The target is a thioredoxin domain-containing protein from Candidatus Kryptonia, or possibly one domain of it.

Target sequence: MKIQFLYFSDCPNHKKARENLLEAIEKARIKDYHIEEIEIKTEEEALKYKFPGSPTIRVNGVDVDPSYMDSGNYGMTCRIYKINGQFYGAPTVEMIKEALEDASFYEGIKEVGGCC

Starting minibinder sequence: SSLLDRIYRILKINGVENAKEIAEAFEKIIEYSRNSKNKILQYMKVYLEKYGLADKADMVVASFPKVLDDILKEMNQ

The predicted pose of the binder on its target:
């Protein structure tokens, strides 16, 4: 399981997001994972990583926010999460945990043309 | 099942090779994520990309939103 943690250091909510990610991993009981932390330092990097704002967490390339839609709006900015009608500066433990559990389920789906 | 047949027909119309195996995977995605249409669509896309069908993934996934509305209504009754 590959986890990408993307952040812009001027947005302080990446600290909470990192805590929430580690708690979610523990609660989802994920044993085989790799976290790639990526600090976005330039607008060029924001475009390269399709970074919609800080913090962003992807699990196997899928954003942890189930409502996320890529609108092409990338930049070195602070991201807002809307969860049950409330606004947060970081994904919650529960949002991330659900994304990790989904990724675990989908990793078990057989590949087409795969042997064994 | 009628769900598997509906998925299979959409895949065949879009010219997807191995439509039977992909339809089985899509059925599992729909059943597991039956509470979120957006989540289903995202994982359908990721699955097709994993199988080297990235060039067709957007077209194939775009064929599902209306059918998913009907399927999810039936499943969540």

All structures and binding outcomes here were predicted by computation rather than measured.

The first design made the binder mutation Y43V in helix 3, where tyrosine lay against the target's V62, D102 and Y106. Predicted binding improved greatly, making this the working design. Valine kept V62 and Y106, while the binder's N38 and Q42 reached the target's S67 and Y68. In this setting, a smaller side chain may have let the helix settle against that loop.

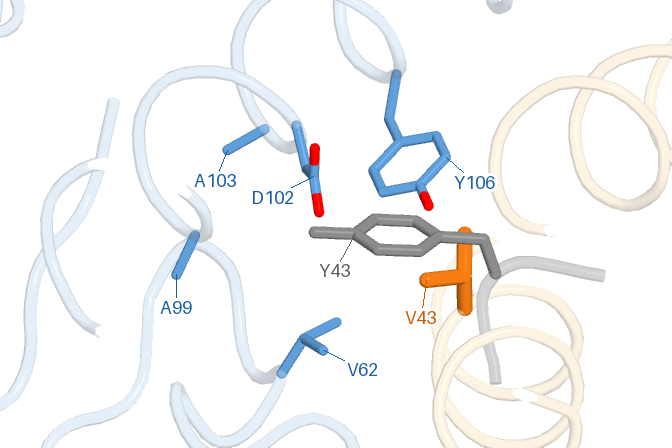
Y43V beside the target's V62, D102 and Y106, with the old side chain gray, the new one orange and target residues blue. In every panel, a dashed line is a polar contact in that particular model; some don't hold up in repeat predictions, and the text doesn't count them.

E24Q and S33V came next, in helix 2. E24 had no steady partner, while S33 hydrogen-bonded to the target's Y106. The pair was predicted to disfavor complex formation strongly and was dropped. No reliable bound arrangement emerged. Valine cannot make serine's hydrogen bond, but neither mutation could be singled out.

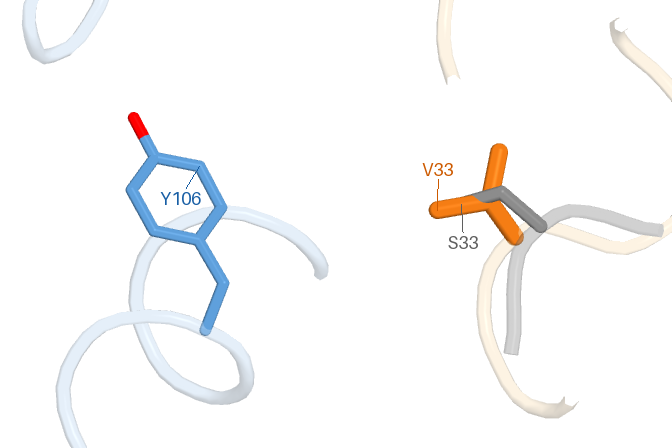
S33V beside the target's Y106.

A25S changed a helix 2 residue that grazed the target's I109, and N38R one in helix 3 that lay along its S67, Y68 and M69. The computed verdict was a large impairment. S25 gained a hydrogen bond to the target's K110 backbone, and R38 kept the one to S67 but lost Y68. Compact asparagine may fit this loop better.

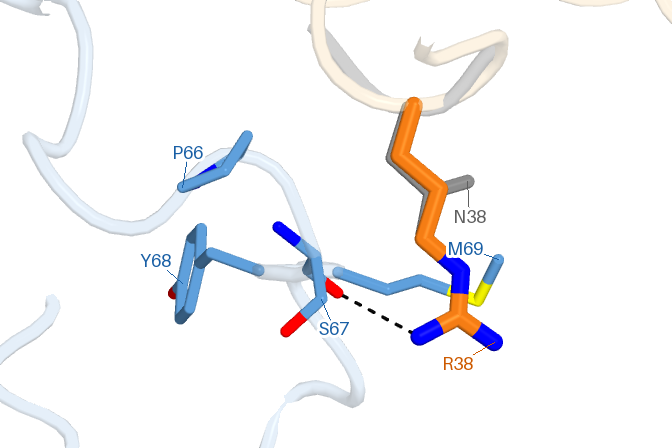
N38R beside the target's S67, Y68 and M69.

E24K altered a position without steady contacts, and V43I enlarged the side chain resting on the target's V62 and Y106. Predicted binding fell sharply. K24 found no partner and I43 kept valine's, so the contacts did not explain the loss.

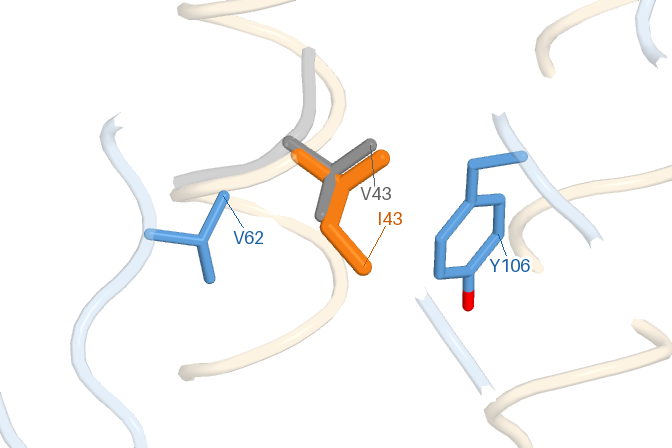
V43I beside the target's V62 and Y106.

Y32F and K39Y changed two partners of the target's D102: Y32 in helix 2 hydrogen-bonded to it, and K39 in helix 3 formed a salt bridge. The modelled complex was strongly disfavored. F32 kept its packing but lacked the hydroxyl, and Y39 offered a neutral hydrogen bond. Weaker polar pairing with D102 may have been the cost, although the binder's R34 picked up a salt bridge there.

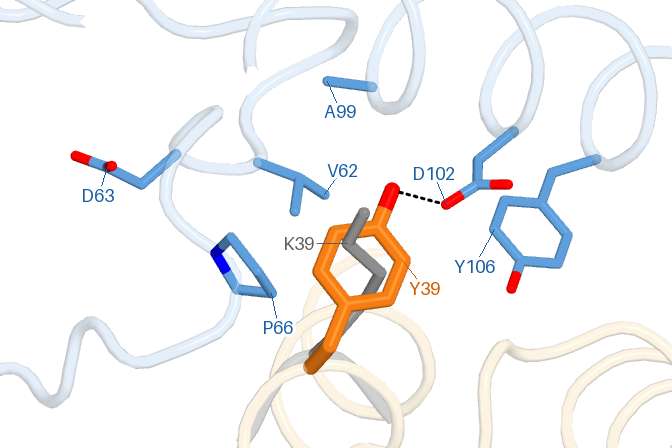
K39Y beside the target's V62, P66, D102 and Y106.

Y32R replaced that same tyrosine, which also lay on the target's F105 and Y106, while K50E changed a helix 3 lysine that brushed the target's K110. The predicted verdict was an improvement, and both mutations entered the working design. R32 formed a salt bridge with D102 while still covering both aromatic rings, and E50 formed one with K110. Matching charges probably helped, though the two contributions were not separated.

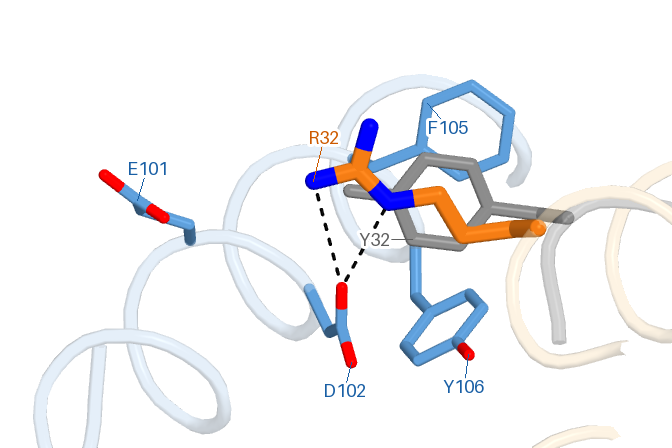
Y32R beside the target's D102, F105 and Y106.

V46M lengthened a helix 3 residue that skimmed the target's N60, G61 and V62, and E50D shortened the partner of its K110. Binding was predicted to drop steeply. M46 rested on N60 and D50 kept the salt bridge, leaving no clear explanation in the contacts.

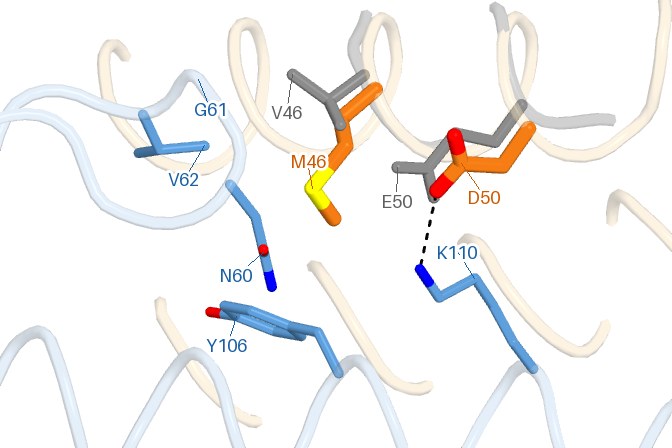
V46M and E50D beside the target's N60, G61, V62 and K110.

R32K was then tried alone, replacing the arginine that met the target's D102, F105 and Y106. It disfavored complex formation in the prediction. Lysine kept all three partners and the salt bridge, so charge alone seemed insufficient. Arginine's flat guanidinium group may better combine pairing with a carboxylate and lying against aromatic rings.

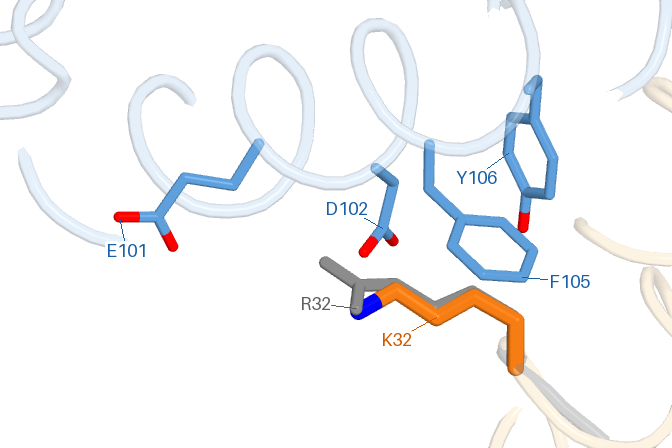
R32K beside the target's D102, F105 and Y106.

K39R changed the lysine touching the target's P66 and D102, and M75L a helix 4 residue with no steady target contact. The computed verdict was an improvement, and both were carried forward. R39 kept the salt bridge, reached the target's A99 and hydrogen-bonded to the backbone of D63 and V64. Arginine's extra donors offer a plausible reason, though L75, still without contacts, may have contributed indirectly.

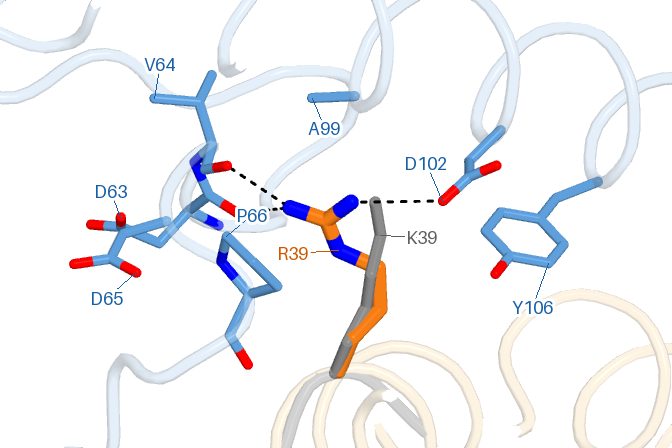
K39R beside the target's D63, V64, P66, A99 and D102.

Q42V and V46L followed in helix 3. Q42 lay on the target's V62 and hydrogen-bonded to the D63 and Y68 backbone, while V46 made only glancing contacts. Predicted binding was greatly reduced. Neither new side chain packed closely, and the binder's N38 lost the target's S67. Removing glutamine's amide probably loosened the hold on this loop.

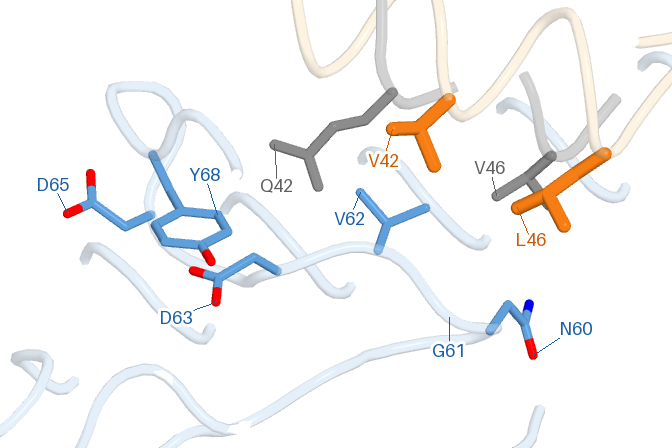
Q42V and V46L beside the target's N60, V62, D63 and Y68.

K28E reversed the charge of a helix 2 residue lying across the target's F105 and I109, and V43L altered the contact with its V62 and Y106. Together they were predicted to disfavor the complex heavily, and no dependable binding mode appeared. Glutamate may cover that nonpolar patch poorly, or leucine may have fitted badly.

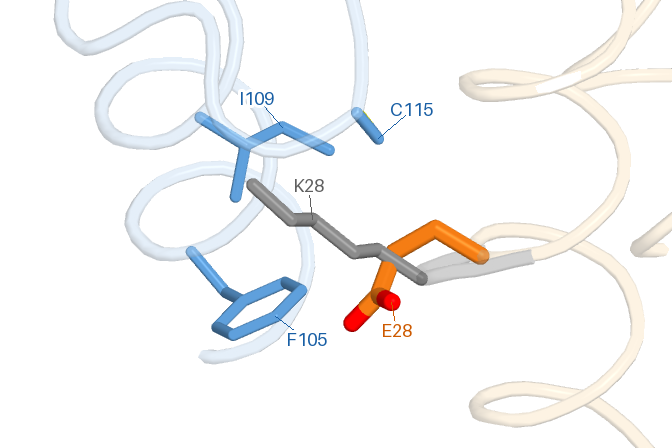
K28E beside the target's F105 and I109.

S33M replaced the serine bonded to the target's Y106, and E50K the glutamate paired with its K110. The predicted verdict was essentially no change, so the working design stayed. M33 lay against the target's D102, and K50 switched to a salt bridge with its E111. New contacts may have offset the lost ones.

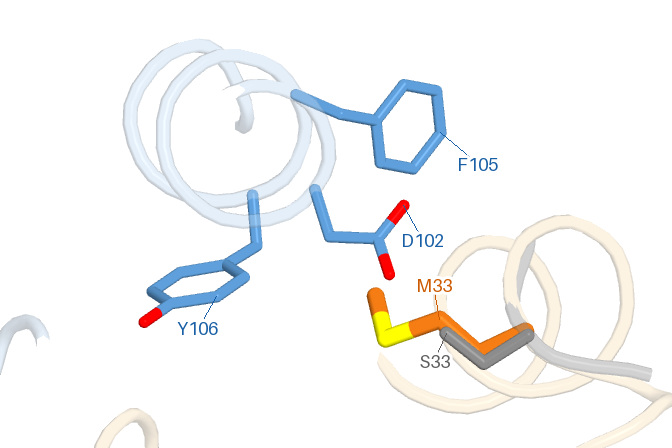
S33M beside the target's D102 and Y106.

V43Y alone restored the starting tyrosine where valine touched the target's V62 and Y106. Computed binding fell sharply. Y43 kept both partners, but the binder's I29 backbone now hydrogen-bonded to Y106 and its K28 left the target's F105. With these neighbors, the larger ring may have shifted how helix 2 sat.

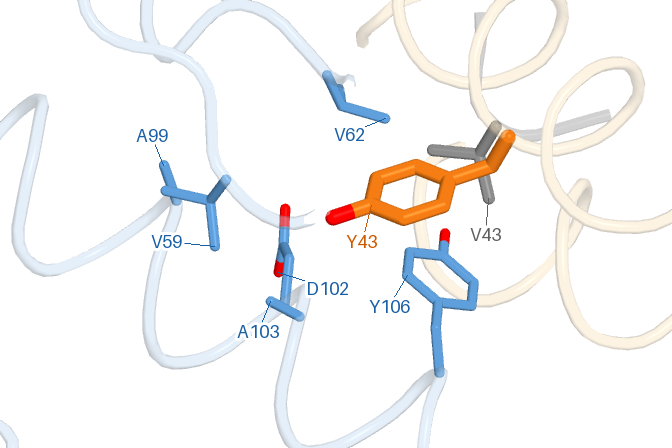
V43Y beside the target's V62 and Y106.

R32W and R39F put aromatic rings in place of both arginines paired with the target's D102. Complex formation was predicted to suffer badly, and no trustworthy arrangement was found. Losing both salt bridges while crowding a carboxylate with bulky, largely nonpolar groups was a likely cause.

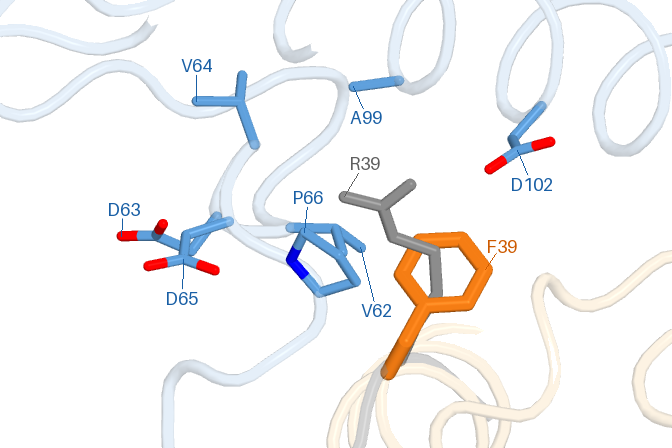
R39F beside the target's D63, V64, P66 and D102.

R39K and V43Y returned two positions to their starting residues. R39 had linked the target's D102 to its D63 and V64 backbone, and V43 had touched its V62 and Y106. The modelled verdict was a large impairment. K39 kept the salt bridge but lost the backbone bonds, and Y43 kept valine's partners. Since V43Y alone had done similar harm, lysine's share was unclear.

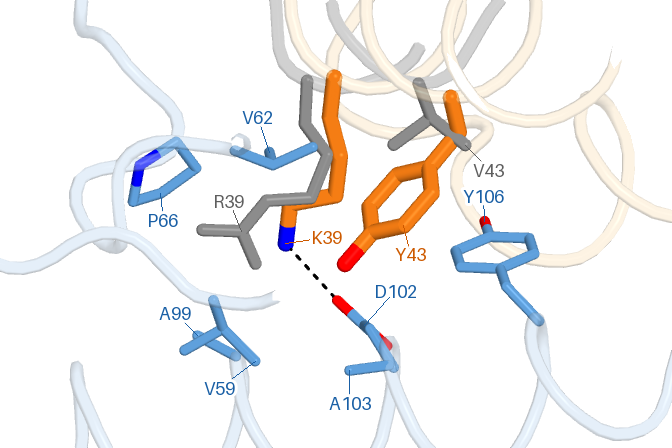
R39K and V43Y beside the target's V62, P66, D102 and Y106.

R39I changed only the arginine spanning the target's loop and D102. Predicted binding dropped steeply. Isoleucine touched just the target's P66, and the binder's N38 and Q42 also lost loop contacts. This suggested that arginine's polar network helped anchor the neighboring part of helix 3.

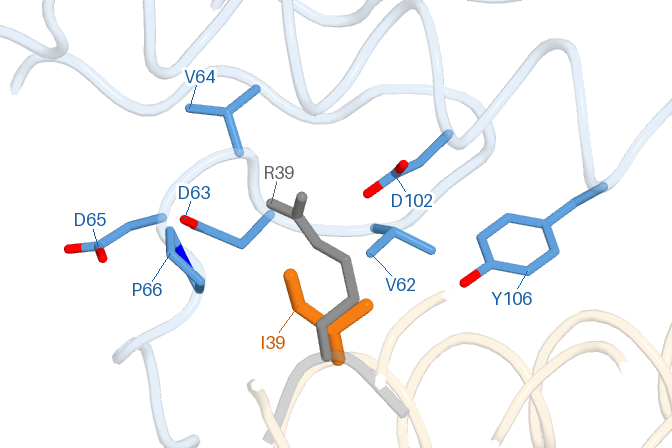
R39I beside the target's D63, V64, P66 and D102.

R32H replaced the other arginine paired with the target's D102, and V43I again changed the contact with its V62 and Y106. The pair strongly disfavored the computed complex. H32 made a hydrogen bond in place of the salt bridge, while I43 kept the same partners. Histidine's shorter reach and usually neutral charge may have mattered, but V43I had also appeared in an earlier setback.

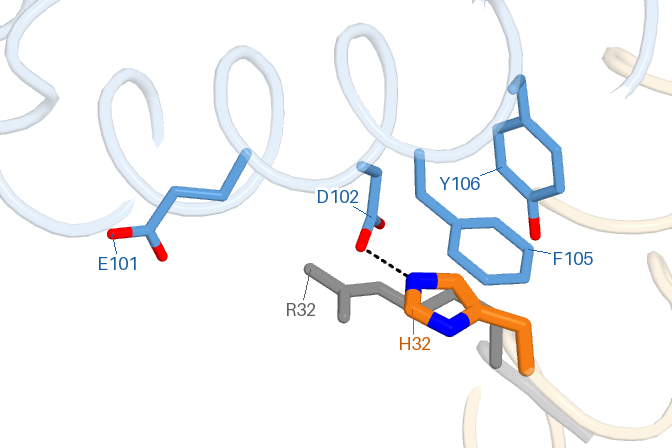
R32H beside the target's D102, F105 and Y106.

S33M and V43Y were then combined, changing two residues that both touched the target's Y106. The predicted verdict was an improvement, and both were kept. M33 lay against the target's D102, Y43 held V62 and Y106, and the binder's V46 and Y47 gained contacts with Y106. Because V43Y alone had been strongly unfavorable, methionine evidently changed how tyrosine was accommodated. Giving up serine's hydrogen bond may have freed Y106 to settle toward helix 3.

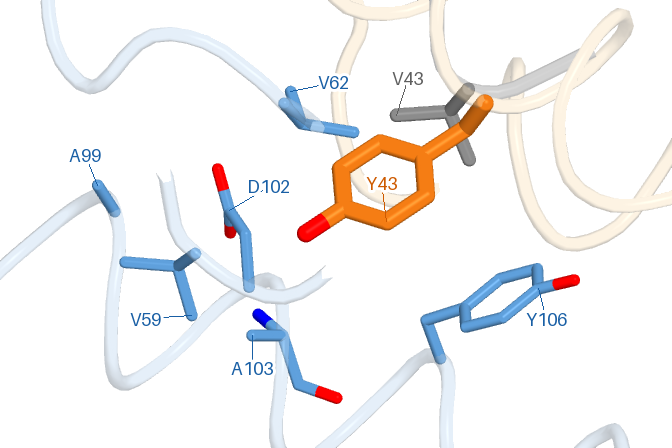
V43Y beside the target's V62, D102 and Y106.

That design was the best overall, with a confidently modelled interface and far better predicted binding than the start. It carried Y32R, S33M, K39R, K50E and M75L, with position 43 back at tyrosine.

Final sequence: SSLLDRIYRILKINGVENAKEIAEAFEKIIERMRNSKNRILQYMKVYLEEYGLADKADMVVASFPKVLDDILKELNQ

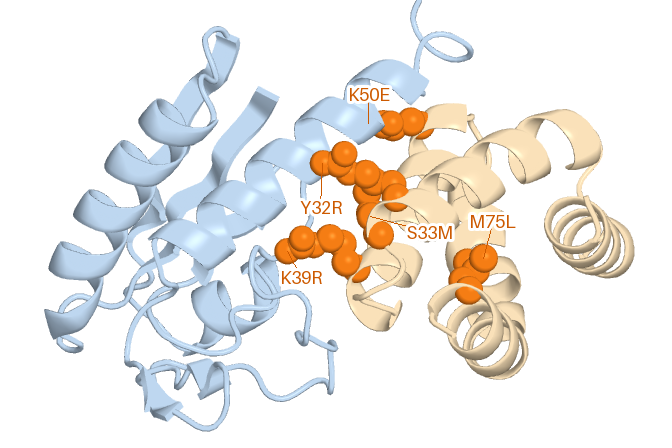
The final complex, with the target pale blue, the binder pale orange and side chains that differ from the start as orange spheres.

For this target, the predictions favor arginines at binder positions 32 and 39 around the target's D102, one also lying on F105 and the other reaching the loop backbone. They favor keeping the amides of the binder's N38 and Q42 along that loop, K28 across the target's F105 and I109, and glutamate at 50 facing K110, although several of these preferences rest on paired mutations. The target's V62 and Y106 call for hydrophobic packing from position 43, chosen together with position 33: valine suited S33, while tyrosine with M33 ranked best.

The predictions argue against uncharged replacements at 32 or 39, lysine at 32, and tyrosine at 43 alongside S33. Isoleucine or leucine at 43 and larger side chains at 46 also warrant caution, though each was tried only with a second mutation.